# Side-chain replacements in a minibinder against a MobV family relaxase

The surface covered by the starting binder comprised the N-terminal strand of a Bacteroidales MobV family relaxase and a neighbouring, largely hydrophobic patch. Nothing was tested at the bench: all structures and effects on binding were computed.

Target sequence: MGFVVLHMEKAHGSDSGTTAHIERFIIPKNADPTRTHLNRKLIEYPEGVKDRSAAIQRRLEEAGLTRKIGSNQVRAIRINVSATPEDMERIEREGRLDEWCADNLKYFADTFGKENIVAAHLHLDEKTPHMHVTLVPWKIQCKLPPKTKRFCPLKTFNNAPLKSLDRWGYYYFM

Starting binder, 67 residues: MISFENLEILEMVAAAFMYFLSKGYTATAIIEPDDARVIAEKGKKTKDLDKEELEKLLEVLKKRAEN

Predicted starting complex, target first:
Amino acid sequence: MGFVVLHMEKAHGSDSGTTAHIERFIIPKNADPTRTHLNRKLIEYPEGVKDRSAAIQRRLEEAGLTRKIGSNQVRAIRINVSATPEDMERIEREGRLDEWCADNLKYFADTFGKENIVAAHLHLDEKTPHMHVTLVPWKIQCKLPPKTKRFCPLKTFNNAPLKSLDRWGYYYFM
Amino acid sequence: MISFENLEILEMVAAAFMYFLSKGYTATAIIEPDDARVIAEKGKKTKDLDKEELEKLLEVLKKRAEN
């Protein structure tokens, strides 16, 4: 029974508590510490960016938004991608984990804009392999001359739901 | 894995996620090659949309985005 489970929820501020768990600065009870070295970082951070929380902040700075947003405002979306244990075991056994990760990341990049996918980590030290993806779903403010400063670089979501991030920028209201 | 050939399913799911997150829900999608279901939760409120309902939601959201 092959299917994918995606979970999404909003994250506020720099989301540092979640970063500590995702990057294994804190190892949770349900993780096997002898397997943590198998976990994979799938997106390299820009120069000078040391962790997922700094990556969120860097992306917001690039969009020109950090001067206006309080620490309790929505800044990112946490995405958790998995499947059934049986499917994930089969994918791993068949040597297709890298393909599975790349396919899911391509989906998110095509949907939300590659620049907005700021972190991805594959966890192999828990019961079922799963991937944490961090999305900053924000319109990039263009820093060109004033005539062009309203720029939305987010690609359309294969035609429709994200034709304009401003339309979907409703997460600013939360 | 999510089937690349079924971009319509993926579009429906992404649209539903952005919609429900905007309303303060958390959301989970179960995606199969030719089917999808989205379950959104906010406190005691639960919305559970099958493929047909996701298609309808997508059409509504596309229309709103055109305006």

The binder's strand paired with target V4, L6 and M8 through backbone hydrogen bonds, while its first helix lay against target M8, I77, Y107 and F112. In each round, a script made replacements in the best design so far.

## Round 1: L21E, S22Y and A29V

In the binder's first helix, L21 packed against target M8, E9 and I77, while S22 had no lasting contact. On the strand, A29 paired with target L6. The variant looked like a far worse binder in the prediction and was discarded. No reliable pose emerged. Placing a carboxylate among hydrophobic residues and beside target E9 may have been costly, although L21E was not tested alone.

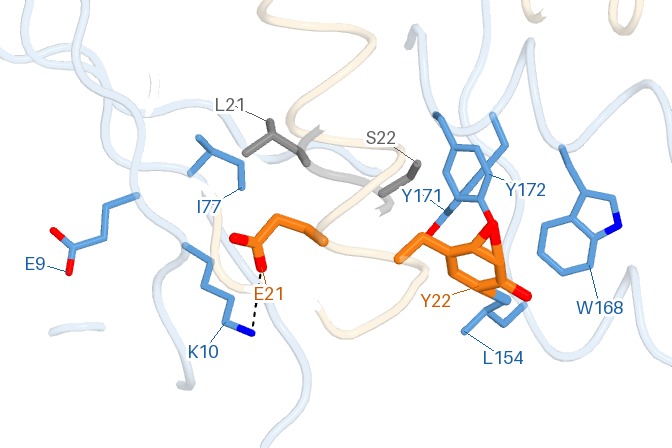
S22Y and L21E near target E9, K10 and I77, with old side chains gray, new ones orange and target residues blue. The close-ups each come from a single predicted structure, whose polar contacts are dashed; the description keeps to bonds found in a majority of the models.

## Round 2: F4Y, E11D and K62L

Binder F4 grazed target D103, and neither E11 in the first helix nor K62 in the second had a steady partner. Together, the replacements were a predicted improvement and were carried forward. In a shifted pose, Y4 hydrogen-bonded to the target's D103 backbone, and D11 formed a salt bridge with target R150. Binder L62, A14 and M18 packed against target F151. Engaging this target loop plausibly helped, though no single replacement could be credited.

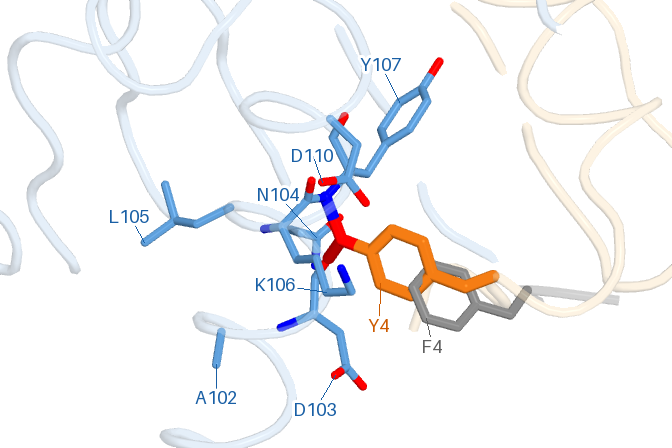
F4Y beside target D103, N104 and Y107.

## Round 3: L7Q, T26Y and A27T

Helical L7 rested on target R150. On the binder's strand, T26 touched target E9, and A27 hydrogen-bonded to target H7 and M8. The combination yielded a much looser modelled binder and was dropped. Q7 still reached R150, but the pose moved, Y26 lay against H7 instead of E9, and T27 kept only the bond to M8. The bulkier strand residues may have disturbed the pairing.

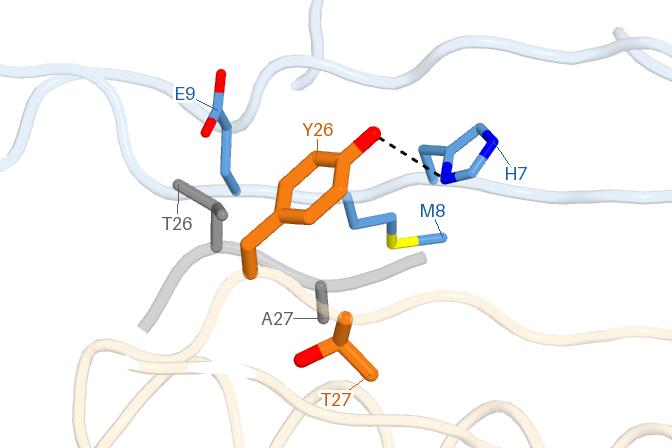
A27T and T26Y alongside target H7, M8 and E9.

## Round 4: L21Q, L58Y and L61F

Binder L21 sat against target M8, E9 and I77. In the second helix, L58 touched target F151 and L61 had no stable target contact. This variant was expected to bind far less strongly and was not kept. The model could not place it with confidence. A polar residue at position 21 again accompanied a loss, but the added aromatics could also have disrupted the binder's own packing.

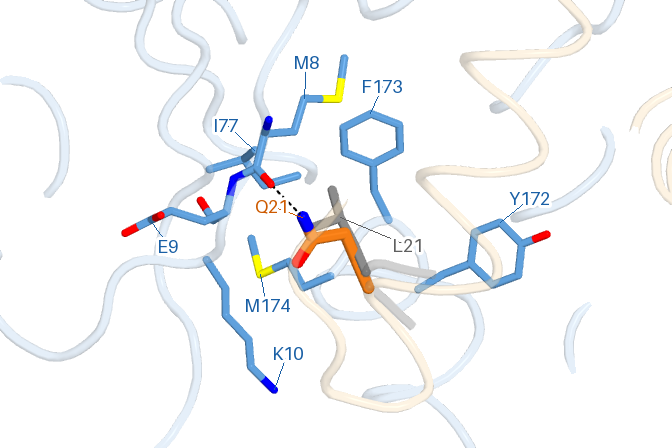
L21Q near target M8, E9, K10 and I77.

## Round 5: I2Y and T26S

I2, in the binder's N-terminal loop, packed against target V4, and T26 against target E9. Predicted affinity rose, and the variant became the best design so far. S26 preserved the E9 contact, whereas Y2 only brushed target F3. These contacts did not explain the gain.

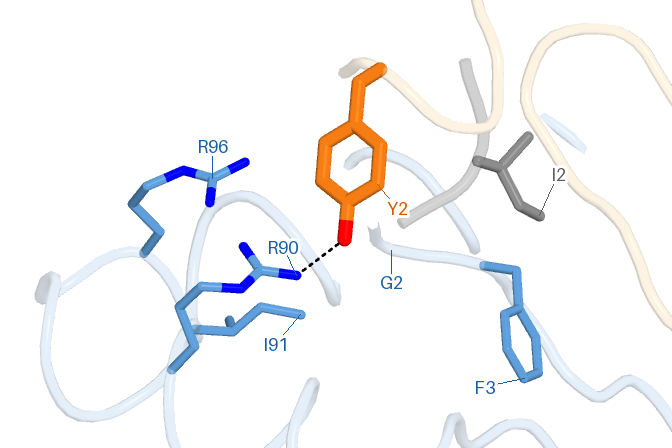
I2Y near target G2 and F3, with the old binder laid onto the new pose.

## Round 6: N6E and L62K

N6, in the binder's first helix, had no regular partner, and L62 lay against target F151. Per the model, binding moved upward, and both replacements were retained. E6 hydrogen-bonded to the target's M1 backbone, and the restored K62 still packed against F151, as lysine's long aliphatic stem allows. The pose shifted, taking binder Y4 from target D103 to R150 and bringing binder L7 and D11 against target Y107. This reseating may have mattered more than either side chain's own contacts.

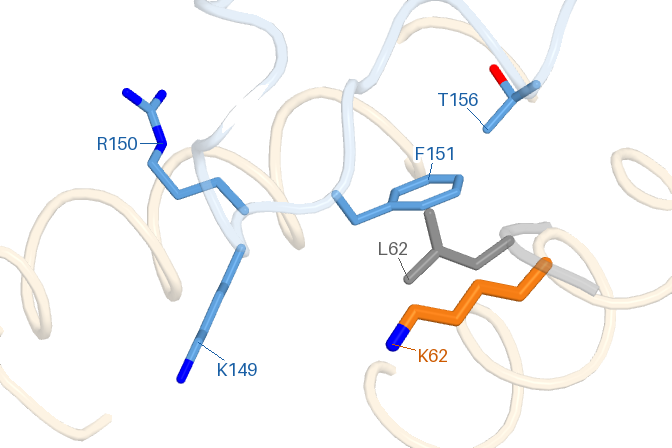
L62K beside target R150, F151 and T156.

## Round 7: D11N

Binder D11 hydrogen-bonded to target Y107, formed a salt bridge with R150 and packed against P153. The D11N variant looked like a much worse binder in the model and was set aside. N11 merely skimmed target L144 and T148, and in the altered pose binder Y2 lost contacts it had acquired with target D103 and N104. Because asparagine is similar in size but uncharged, the result suggested that a precisely placed carboxylate anchored this helix.

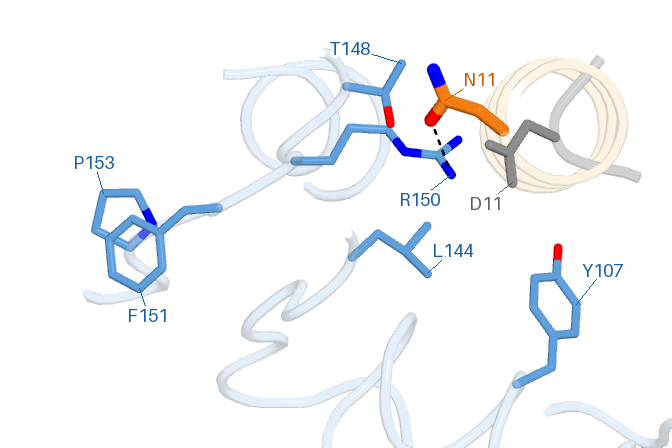
D11N with target Y107, L144, T148 and R150.

## Round 8: L7I and I31Y

Binder L7 packed against target Y107 and R150. On the strand, I31 paired with target V4 and touched both V4 and L6. The pair was a large predicted setback and was not adopted. Y31 kept those contacts, but I7 lost Y107, and binder Y2 left target D103 and N104. Either branching close to the helix backbone or an oversized ring on the strand could have been responsible.

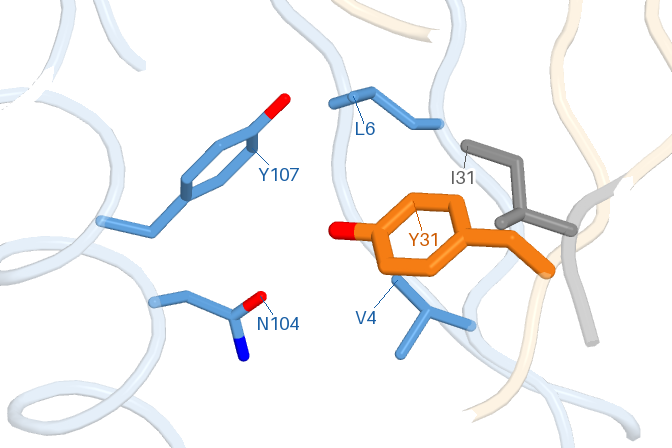
I31Y near target V4, L6 and Y107.

## Round 9: D11E and L21I

Binder D11 held target Y107, R150 and P153, while L21 packed against target M8, E9, I77 and W168 and bonded to K10 through the backbone. The replacements yielded a far looser binder by prediction and were rejected. I21 retained M8, E9 and I77, but the pose changed and E11 made only glancing contacts, without the salt bridge. Glutamate kept the charge, yet its extra methylene probably misplaced it.

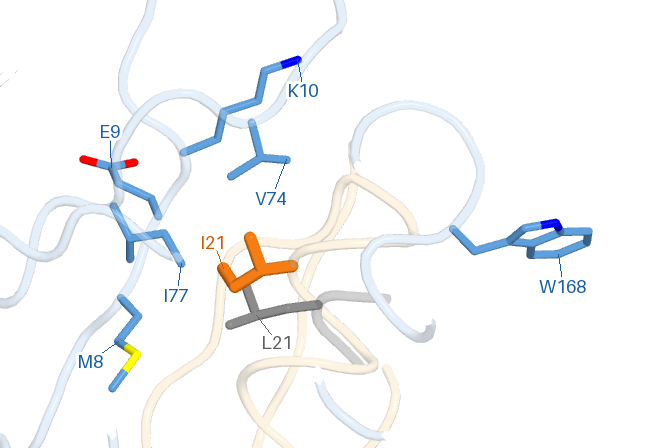
L21I among target M8, E9, I77 and W168.

## Round 10: A29I and I31W

Binder strand residues A29 and I31 paired with target L6 and V4, respectively, and I31 packed against both. The variant was expected to bind much less strongly and went no further. The backbone bonds survived and I29 added packing against L6, but the binder shifted and its Y2 lost target D103 and N104. Two larger side chains on one face of the strand may have crowded the interface.

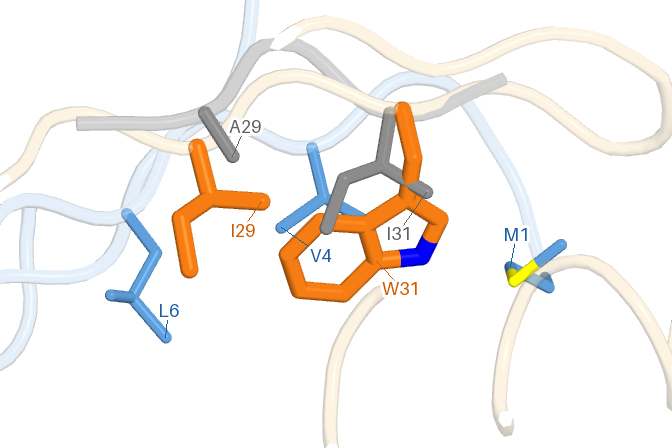
I31W and A29I against target V4 and L6.

## Round 11: T28V and E32V

On the binder's strand, T28 hydrogen-bonded to target H7, and E32 touched target F3. Computed affinity fell sharply, so neither replacement was kept. No dependable pose was obtained. Valine resembles threonine but lacks its hydroxyl, making loss of the H7 bond a plausible cause, although E32V could have contributed.

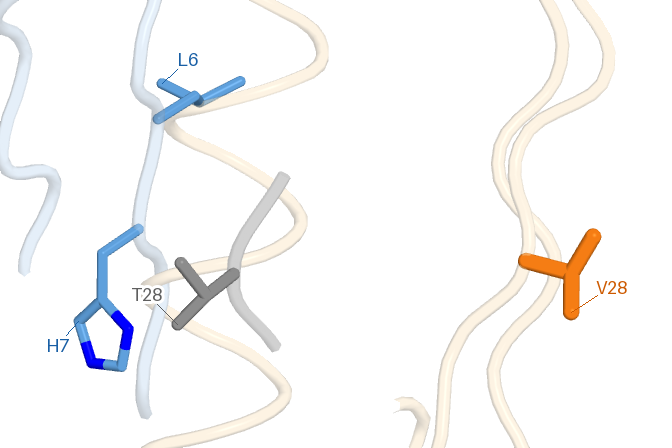
T28V near target L6 and H7, with the variant laid onto the earlier design's pose.

## Round 12: L21I

Binder L21 occupied the site formed by target M8, E9, I77 and W168. Per the model, binding moved neither up nor down appreciably, and leucine stayed. I21 kept the first three contacts and touched target F157 in place of W168. The site apparently accepted either aliphatic isomer, which pointed to D11E as the main cause of the loss in round 9.

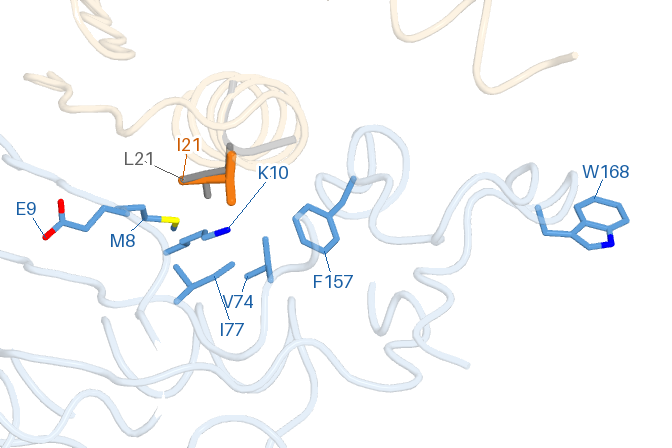
L21I with target M8, I77, F157 and W168.

## Round 13: A14T

A14, in the binder's first helix, packed against target P153. The A14T variant looked like a better binder in the prediction and became the best design so far. T14 kept P153, hydrogen-bonded to target Y107 and packed against target F112. Threonine probably suited this partly polar site by supplying both a hydroxyl for the bond and a methyl group for packing.

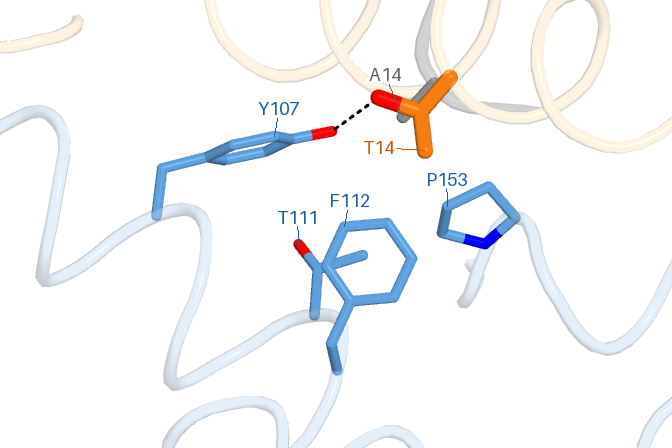
A14T among target Y107, T111, F112 and P153.

## Round 14: I30F and I31L

Binder I30 made only faint contact with the target strand, while I31 paired with target F3 and V4 and packed against them and L6. The change was neutral for predicted binding and was not carried forward. F30 gained packing against target V5, and L31 lost L6 but kept the backbone bonds. These small differences may have offset each other.

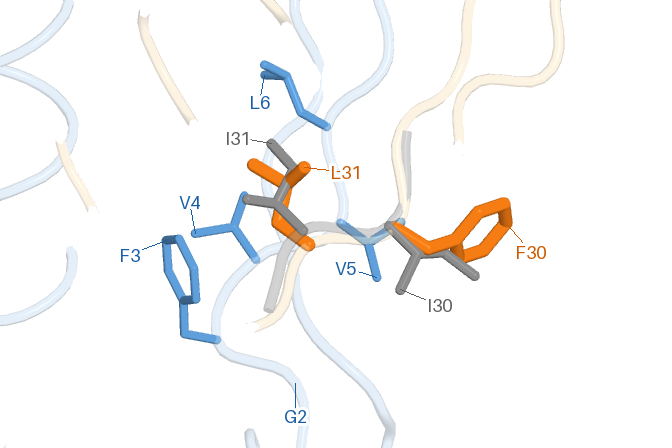
I31L and I30F along target F3, V4, V5 and L6.

## Round 15: Y4F and S26A

Binder Y4 lay against target R150, and S26 against target E9. The replacements yielded a modelled binder about equivalent to the best design so far, which remained in place. Both contacts persisted, suggesting that neither hydroxyl was needed in this pose.

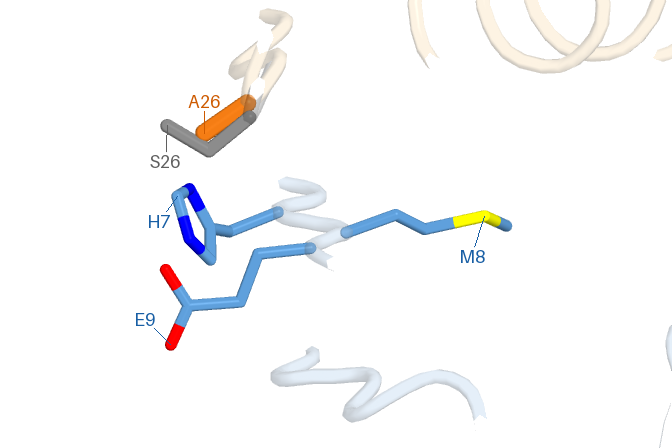
S26A beside target H7, M8 and E9.

## Round 16: G24D

G24, in the loop before the binder's strand, scarcely reached target K10. The variant was expected to bind about as strongly, and glycine was retained. D24 formed a salt bridge with K10. Competition from water, or the loss of glycine's backbone freedom, may have cancelled its benefit.

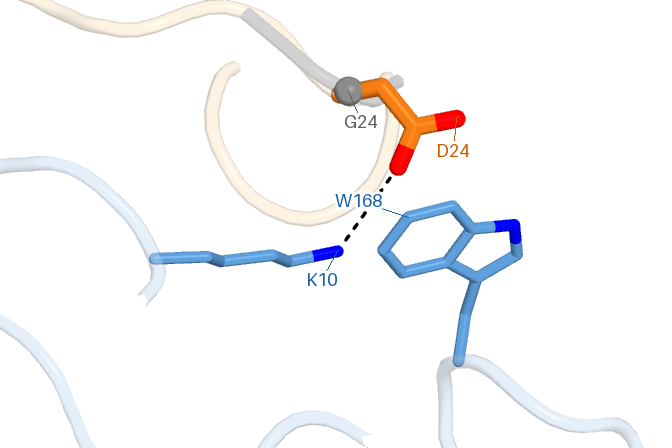
G24D near target K10 and W168.

## Round 17: A15M and K62D

A15, in the binder's first helix, touched target P153, and K62 packed against target F151. Predicted affinity stayed roughly level, and the pair was not adopted. M15 and D62 only grazed target F151 and R150, respectively, and in a shifted pose binder D11 and T14 lost target P153. New contacts from binder M1 to target K106 and binder A65 to target Y172 may have compensated.

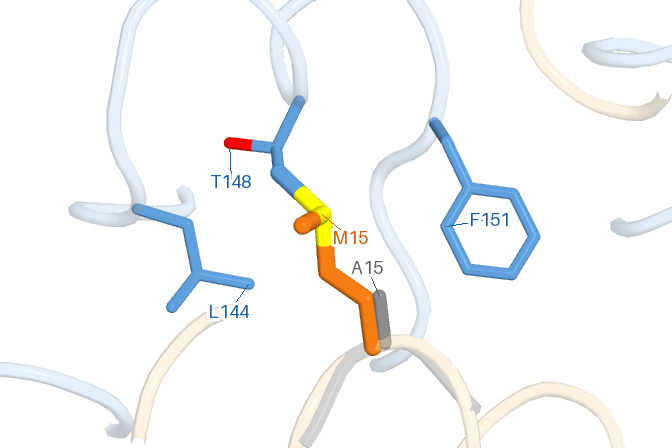
A15M near target L144, T148 and F151, with the old binder laid onto the new pose.

## Round 18: A15N and I31R

Binder A15 rested on target P153, and I31 lay against target F3, V4 and L6. Per the model, binding moved steeply downward, and the variant was discarded. N15 touched target F151 and P153, but R31 lost all of isoleucine's packing and the backbone bond to F3. A charged side chain on this hydrophobic patch was the likelier cause, though it was not tested separately.

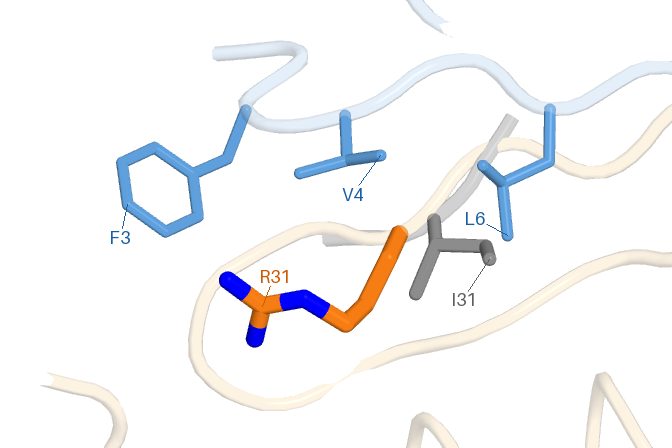
I31R beside target F3, V4 and L6.

## The final design

The best design overall came from round 13 and carried I2Y, F4Y, N6E, E11D, A14T and T26S. It had a confidently modelled interface and was predicted to bind far better than the starting design.

Final binder: MYSYEELEILDMVTAAFMYFLSKGYSATAIIEPDDARVIAEKGKKTKDLDKEELEKLLEVLKKRAEN

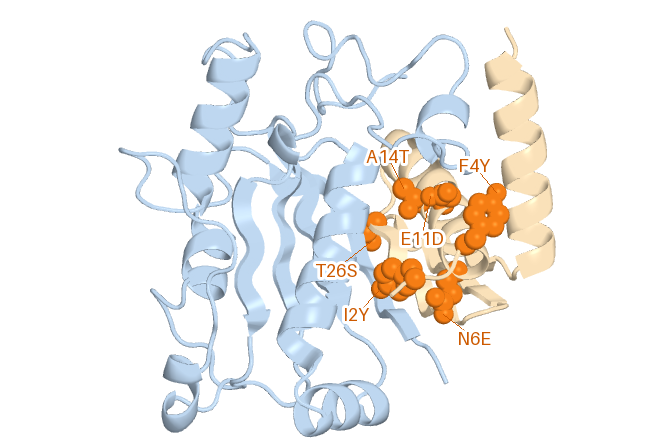
The final complex, with the target pale blue, the binder pale orange and side chains that differ from the start as orange spheres.

## What the target wants from a binder

The predictions favored a strand, binder positions 27 to 31, paired with target F3 to M8. They favored alanine at 27 and 29, threonine at 28 to bond with target H7, and isoleucine or leucine at 31. Bulkier residues at 27 and 29, valine at 28, and aromatics or arginine at 31 appeared only in much poorer variants, always alongside other replacements.

In the first helix, the clearest predicted preferences were aspartate at 11, bridging target R150 and bonding to Y107, and threonine at 14, between target Y107, F112 and P153. Asparagine and probably glutamate were residues to avoid at 11. Position 21 suited leucine or isoleucine against target M8 and I77, whereas polar residues there accompanied large losses, as did both replacements of L7. Binder L10, F17 and M18 supplied further hydrophobic packing but were never varied.

At the margins, the predictions favored keeping binder Y2 against target D103 and N104, since several much poorer variants lost that contact. Positions 4, 24, 26, 30 and 62 tolerated some variation, although tyrosine at 26 accompanied a large loss, and an added salt bridge at 24 brought no predicted gain.